Interviewer: What is the target, and where is the site?

Designer: It is a GNAT family acetyltransferase from Catonella, possibly one domain of it. Our nanobody sits against its strands, neighbouring loops and a little helix. All structures and binding outcomes here are computed, not measured.

Interviewer: The target sequence is MDFKENSEKIWLENEEGKVVAYVEFPEINGVANVMHTVVDKSLRGQGIAGKLLTALVEKMEKEGRKLELTCSYAIDWFEKNKGHENVLADTKK

The starting nanobody is QVQLVESGGGLVQAGGSLRLSCAASGSISSFTYVGWYRQAPGKQRELVAAIANNGNTLYADSVKGRFTLSRDNAKNTVYLQMNSLKPEDTAVYYCNVSSIQSYWGQGTQVTVSS

A model of the two together, with the target as the first chain:
């Protein structure tokens, strides 16, 4: 998957250049907040949302940034995919 | 093909209140993200308030306790209630709604005088 990215979004384009999947994590109060993870209906069942979140973890590690999780998919994904606590802001406490 | 029209901006004295509205030309029930941003002269645009797909709201610390974001899906409208306004809240305010596609309004000016 050749994801594109900027400081607040990681996304996938189809061959026509249209966005078909993305994760968006705008910075609020100095912390990137995962607000939503979106995958086009035609692409569901291919694990793309999980691949987006894996890429996001790598980006945060590379950039030394922290995440808060608001998107329900992201919350569930991080609970199921342990070992990424180094990129999570500990704002629950 | 969704068009967004912000309204409710204007000139207000410090300590006053305004209610911004963002009316969509089509249904917003399928949008998983709703946010309000602002941009003051000479500054970068900043996120002020947002609703995530699970309905949770987030606020910038600079406005927390003073601003309240809400949405009315039946009216396809998003609101920002702004109380206890300060001169530093002066900016153009933009609403944003998105799913696969992202849509922005043209902005509404809020000016808070001391």
């Amino acid at each position: 998957m050749d994801f594109k990215e900027n400081s607040e979004k990681i996304w996938l384009e189809n061959e026509e250049g249209k966005v078909v999947a993305y994760v968006e994590f705008p910075e609020i109060n100095g912390v990137a907040n995962v607000m939503h993870t979106v995958v086009d209906k035609s692409l569901r069942g291919q694990g793309i949302a999980g691949k987006l979140l894996t890429a996001l973890v790598e980006k945060m590690e590379k950039e030394g940034r922290k995440l808060e999780l608001t998107c329900s998919y992201a919350i569930d994904w991080f609970e199921k995919n342990k070992g990424h606590e180094n990129v999570l802001a500990d704002t629950k406490k | 093909q969704v068009q967004l029209v912000e309204s409710g901006g204007g000139l207000v004295q410090a300590g006053g209140s305004l209610r911004l509205s963002c009316a969509a030309s089509g249904s917003i029930s399928s949008f998983t993200y709703v946010g309000w941003y602002r941009q003051a002269p000479g500054k970068q645009r900043e996120l002020v308030a947002a609703i995530a797909n699970n309905g949770n709201t987030l606020y910038a610390d600079s406005v927390k306790g003073r601003f309240t974001l809400s949405r009315d899906n039946a009216k396809n409208t998003v609101y920002l209630q702004m109380n206890s306004l300060k001169p530093e809240d002066t900016a153009v305010y933009y609403c944003n709604v998105s799913s696969i596609q992202s849509y922005w309004g043209q902005g509404t000016q809020v000016t808070v005088s001391s």

How do they meet?

Designer: Numbering each chain sequentially, CDR1 meets target M35 and H36, CDR2 spans target I28 to T70, and CDR3 reaches target V20 and Y22. Mutations are always in the binder, and the residues they touch are the target's. Each mutant is made from, and compared with, the best design so far, the template.

Interviewer: Take T to N at position 32 and N to D at position 56. The threonine hydrogen-bonds to H36, and the asparagine grazes T70. Is this a predicted upgrade or downgrade?

Designer: Neither; a sideways move, so the template stays. Binder N32 only brushes H36, D56 has no lasting contact, and N54 loses its bond to T70. The contacts don't explain why this costs so little.

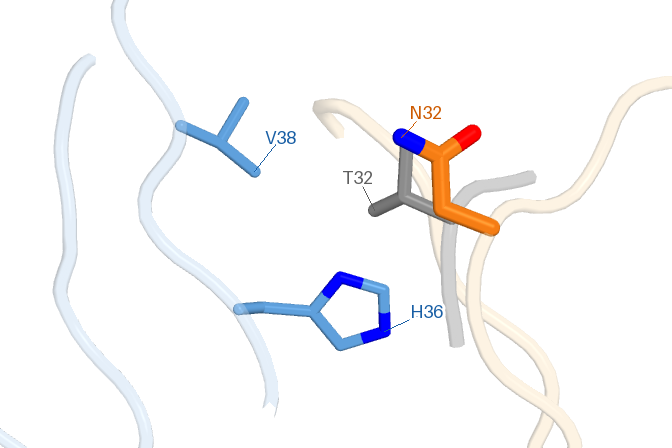
T to N at position 32 near H36 and V38, with the old side chain gray, the new orange and target residues blue. Each close-up shows one of several predicted models, with close polar atoms joined by dashes; the text counts only contacts that most of the models share.

Interviewer: Y to D at position 33 replaces a ring against M35 and H36, and L to Q at position 58 a leucine against I28, N33 and M35. Harmful or helpful to the modelled complex?

Designer: Very harmful. No reliable pose emerges. Two polar replacements probably cover the greasy I28 and M35 patch poorly.

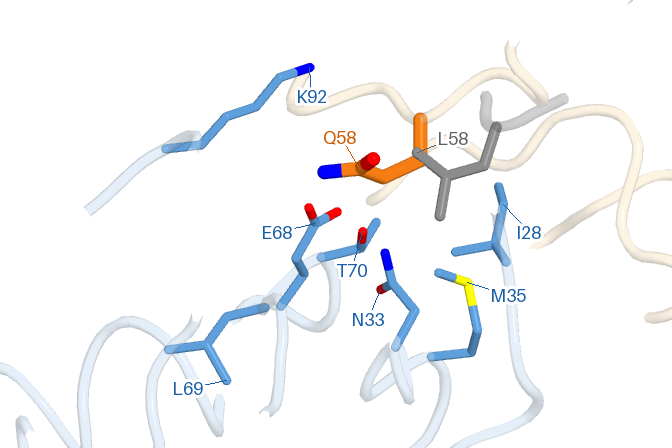
L to Q at position 58, near target I28, N33 and M35.

Interviewer: Next come N to Y at position 54, L to F at position 58 and S to Q at position 99. The originals respectively bond to T70's backbone, cover that patch and bond to Y22. Is predicted association disrupted?

Designer: Yes, severely. The binder's placement becomes uncertain. All three side chains grow, so crowding is plausible.

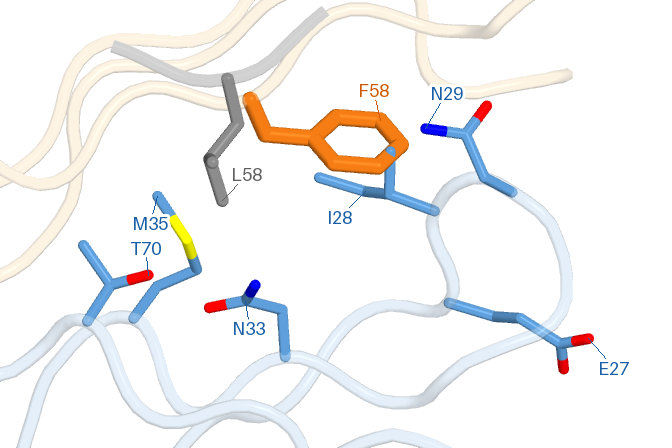
L to F at position 58, overlaid on the template's pose near target I28, N33 and M35.

Interviewer: Consider A to M at position 50 and S to W at position 98. The alanine grazes M35, the serine Y22, E24 and H36. Is affinity expected to increase?

Designer: No; a large decrease is expected. There is no trustworthy pose to inspect, but the added bulk may not fit.

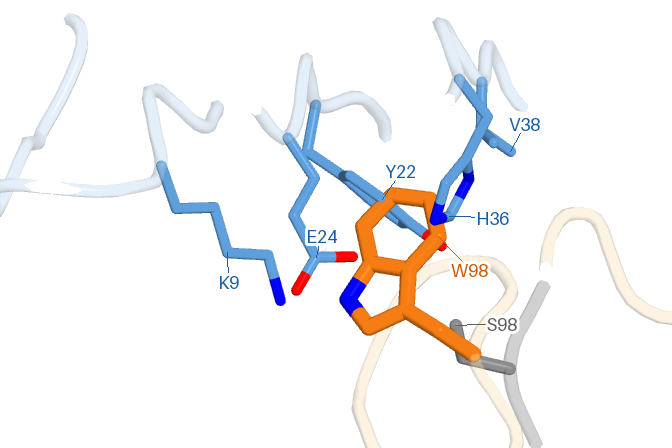
S to W at position 98, overlaid on the template's pose near target Y22, E24 and H36.

Interviewer: Summarise the prediction for A to L at position 50, beside M35, with I to F at position 100, where isoleucine rests on V20, V38 and D40.

Designer: Essentially unaltered binding, so neither is kept. The pose shifts: binder L50 meets M35, while F100 lies against K9, W11, V19 and Y22, its backbone bonding to K9 and E24. Losses elsewhere may offset these gains.

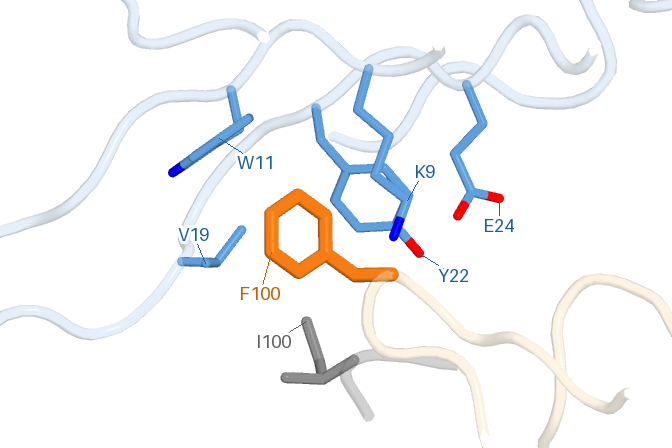
I to F at position 100 near target K9, W11 and Y22, with the old binder overlaid on the new pose.

Interviewer: Now L to V at position 58, on I28, N33 and M35, and I to M at position 100, on V20, V38 and D40. Upgrade or downgrade?

Designer: A predicted upgrade, and the new template. Valine retains I28 and M35, methionine keeps isoleucine's partners, and binder N56 gains a bond to T70's backbone. Flexible methionine may fit better, though either mutation could be responsible.

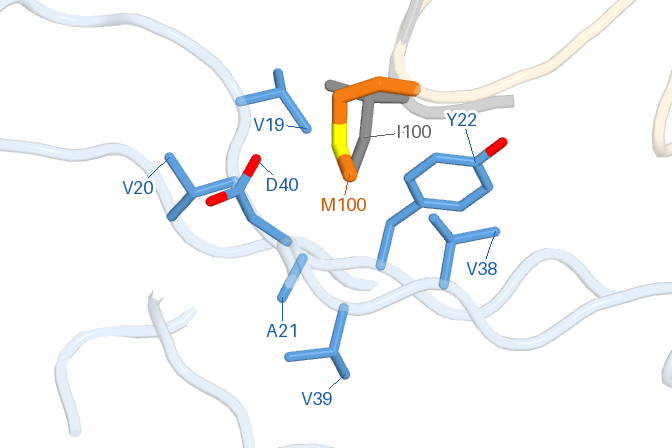
I to M at position 100, near target V20, V38 and D40.

Interviewer: Y to N at position 33 removes the ring on M35 and H36, while M to I at position 100 restores isoleucine over V20, V38 and D40. Harmful or helpful?

Designer: Harmful, by prediction. Position 100 keeps its partners, but the asparagine holds only H36. Uncovering M35 may contribute.

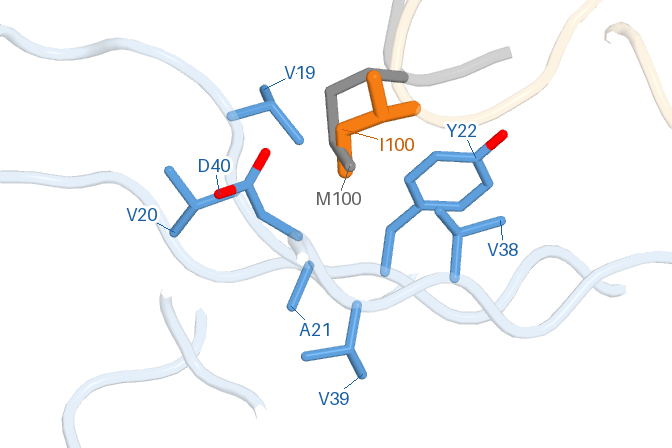
M to I at position 100, near target V20, V38 and D40.

Interviewer: Do N to K at position 54, which bonds to T70's backbone, and V to P at position 58, which covers I28 and M35, disrupt association?

Designer: Yes, modelled association is disrupted. Lysine only skims T70, proline keeps just I28, and binder N56 also loses its T70 bond. Proline may distort this stretch of CDR2.

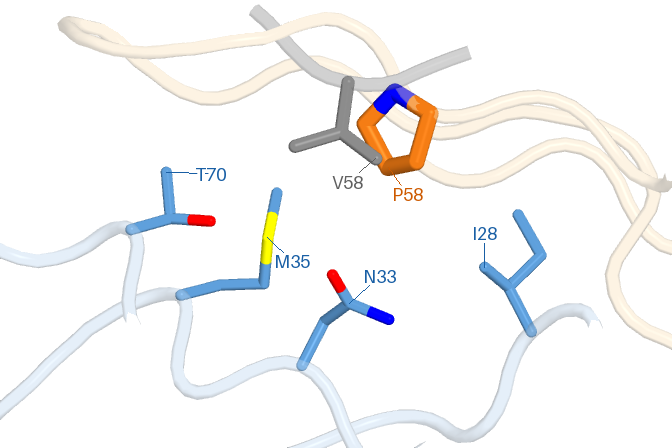
V to P at position 58, near target I28 and M35.

Interviewer: Take Y to R at position 33, S to T at position 98 and S to D at position 102. Tyrosine covers M35 and H36, the first serine grazes Y22, E24 and H36, and the second has no stable partner. Should affinity increase?

Designer: Yes, an increase is expected, and all three enter the template. Arginine keeps tyrosine's partners and forms a salt bridge with E24, threonine presses against E24, and aspartate pairs with K9. Binder M100 also gains V19 and Y22. Matching two target charges is the likely benefit.

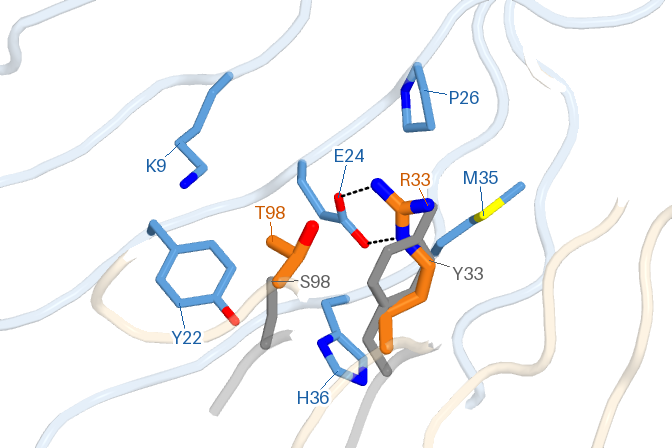
Y to R at position 33 and S to T at position 98, near target E24, M35 and H36.

Interviewer: Summarise T to S at position 98, M to F at position 100 and D to T at position 102. Threonine touches E24, methionine V19, V20, Y22 and D40, and aspartate K9.

Designer: Reduced predicted binding. Serine bonds to E24 and phenylalanine adds V38, but the K9 salt bridge disappears, which may outweigh both.

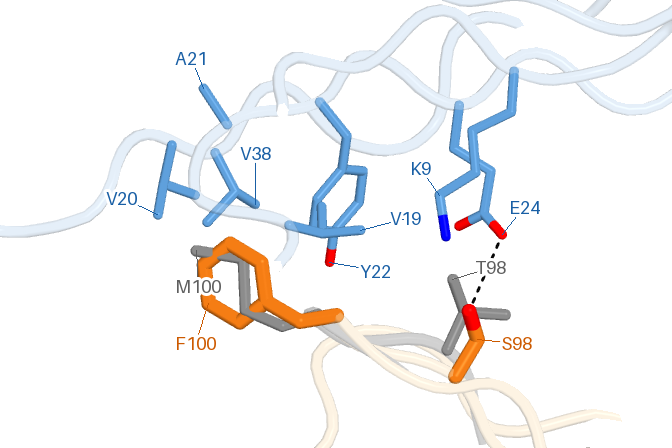
M to F at position 100 and T to S at position 98, near target V20, Y22 and E24.

Interviewer: What about N to Y at position 54, now bonded to T70 and S72, with T to Q at position 98, against E24? Upgrade or downgrade?

Designer: Neither is predicted, and the template stays. Tyrosine trades those bonds for packing against S72, while glutamine keeps E24 and bonds to K9. The effects may cancel.

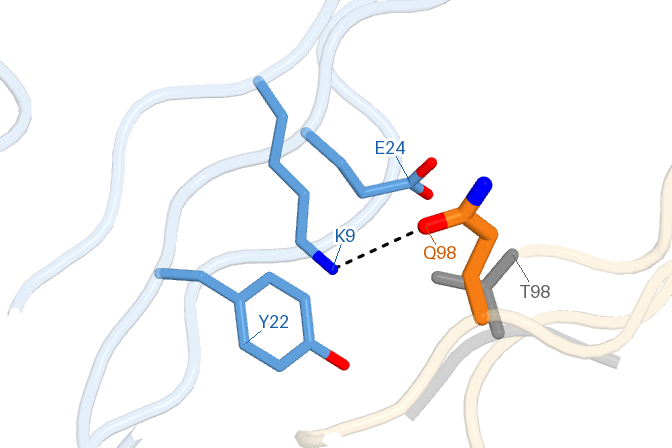
T to Q at position 98, near target K9, Y22 and E24.

Interviewer: R to S at position 33 replaces the arginine on E24, M35 and H36, and S to H at position 99 a serine brushing K9 and Y22. Harmful or helpful?

Designer: Very harmful in the prediction. The new serine hardly reaches arginine's partners, and histidine only grazes Y22. The E24 salt bridge is gone, and binder D102 sits near that acid, probably repelling it.

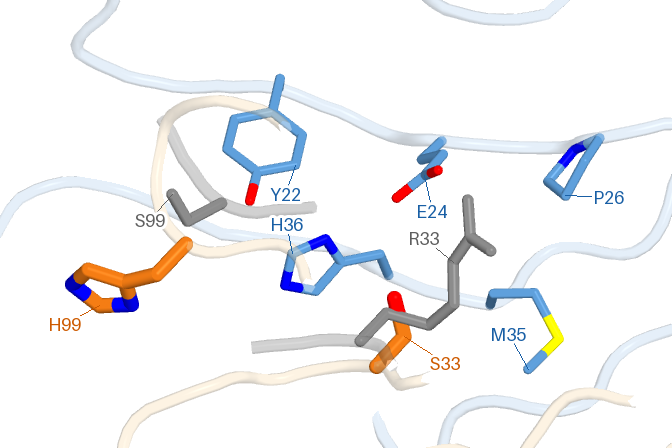
R to S at position 33 and S to H at position 99, near target Y22, E24 and H36.

Interviewer: Consider F to L at position 31, R to K at position 33 and M to R at position 100. Phenylalanine skims H36, arginine bridges to E24, and methionine covers V19, V20, Y22 and D40. Is association disrupted?

Designer: Yes, predicted association suffers greatly. Leucine makes no lasting contact, and lysine holds only H36. Binder R100 pairs with D40 but lies against the like-charged K18. Losing both the E24 bridge and hydrophobic packing probably hurts.

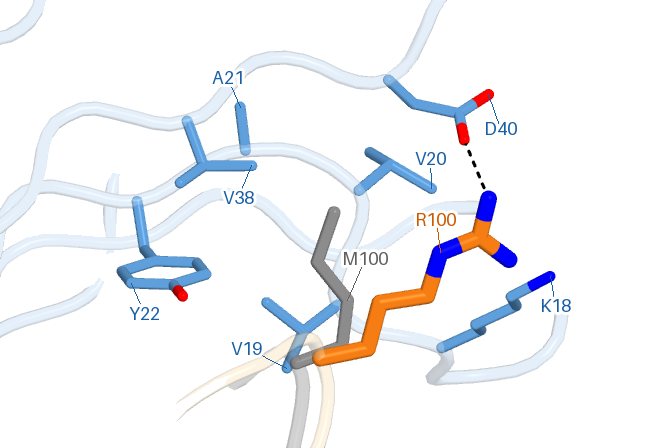
M to R at position 100, near target K18 and D40.

Interviewer: Next are S to F at position 29, which has no steady partner, and N to K at position 56, bonded to T70's backbone. Is higher affinity expected?

Designer: Yes, an increase is expected, and both join the template. Phenylalanine still lacks a partner, and lysine rests against T70 without the bond. These contacts don't explain the gain.

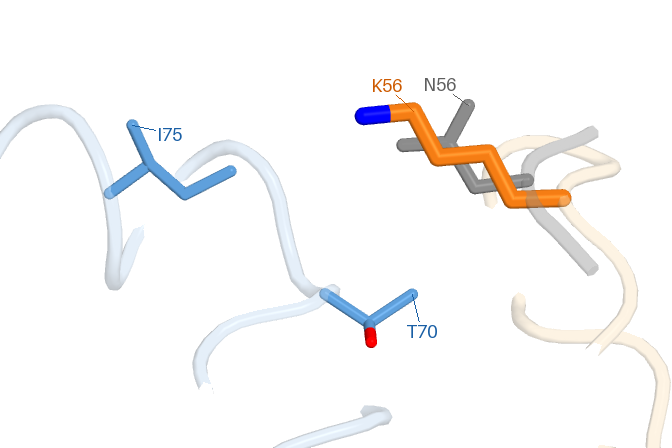
N to K at position 56, near target T70 and I75.

Interviewer: Summarise A to F at position 50, now against M35, with S to R at position 99, whose backbone bonds to K9.

Designer: Greatly reduced predicted binding. Phenylalanine meets target N33 and M35, but arginine merely brushes Y22, the K9 bond goes, and binder T98 leaves E24. Bulk at either position may displace CDR3.

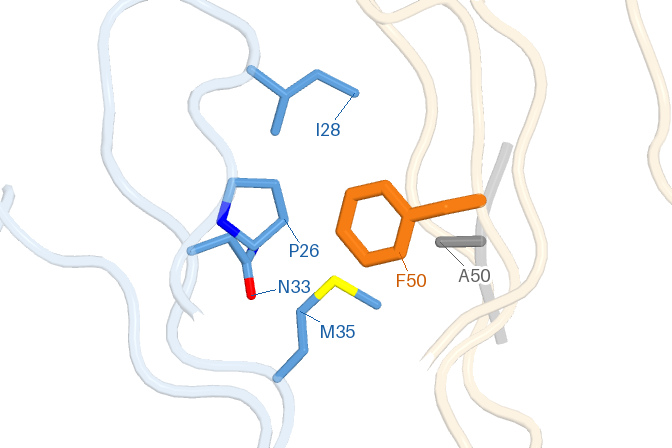
A to F at position 50, near target N33 and M35.

Interviewer: And I to R at position 51, which lacks steady contact, with S to G at position 99, bonded to K9? Upgrade or downgrade?

Designer: A predicted upgrade, and both are carried forward. Arginine grazes M35, glycine keeps the backbone bond, and binder R33 and N53 gain contacts with H36. The loops may settle more closely, though neither mutation is isolated.

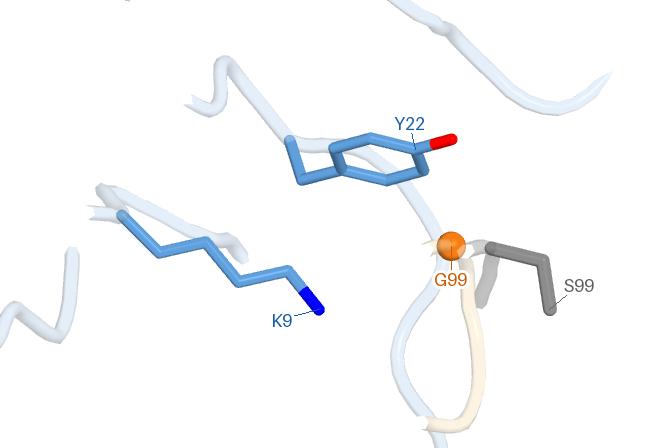
S to G at position 99, near target K9 and Y22.

Interviewer: Take N to D at position 54, K to N at position 56 and M to F at position 100. Asparagine bonds to T70 and S72, lysine touches T70, and methionine covers V19, V20, Y22 and D40. Harmful or helpful?

Designer: Harmful to the modelled complex. Position 56 keeps T70 and phenylalanine adds V38, but aspartate loses both bonds. Its side chain cannot donate a hydrogen bond to a backbone carbonyl, which may contribute.

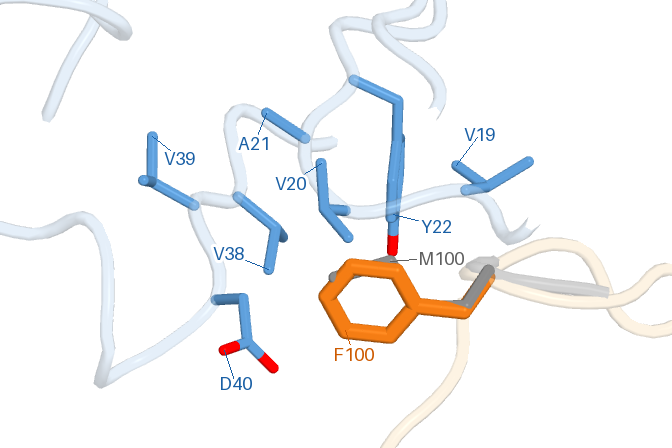
M to F at position 100, near target V19, Y22 and V38.

Interviewer: Do A to D at position 50, lightly touching M35, and K to R at position 56, against T70, disrupt association?

Designer: Yes, severe disruption is predicted. Arginine keeps T70, but aspartate presses on M35, and binder R33 loses its packing against E24 and M35. Burying an acid there is probably costly.

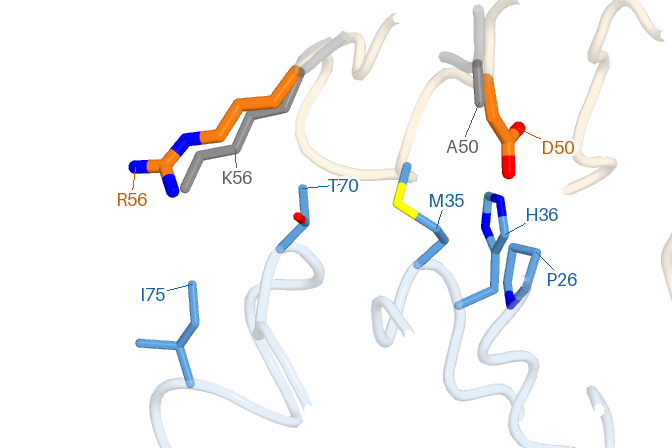
K to R at position 56 and A to D at position 50, near target M35 and T70.

Interviewer: Which design comes out best?

Designer: The current template, predicted to bind far better than the start, with a confident pose. It carries F29, R33, R51, K56, V58, T98, G99, M100 and D102.

Its sequence is QVQLVESGGGLVQAGGSLRLSCAASGSIFSFTRVGWYRQAPGKQRELVAARANNGKTVYADSVKGRFTLSRDNAKNTVYLQMNSLKPEDTAVYYCNVTGMQDYWGQGTQVTVSS

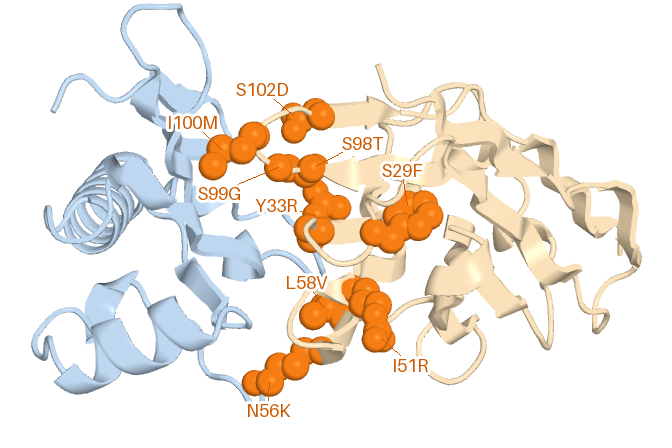
The final complex, with the target pale blue, the binder pale orange and side chains that differ from the start as orange spheres.

Interviewer: What does this target want from a binder?

Designer: The predictions favor matched charges flanked by hydrophobic packing: arginine at binder position 33 for target E24, M35 and H36, aspartate at 102 for K9, methionine at 100 over V19, V20 and Y22, and valine at 58 over I28 and M35. Threonine at 98 rests on E24, and asparagine at 54 bonds to T70 and S72, although replacing them together with glutamine and tyrosine is tolerated. The unmutated binder L47, Y59 and D61 hold the target loop from P26 to N29.

Because mutations come in groups, individual credit is uncertain. Still, the predictions favor keeping positions 50 and 99 small, with leucine at 50 tolerated in a shifted pose. They disfavor an acid at 50, glutamine or proline at 58, arginine at 100, and giving up either salt bridge.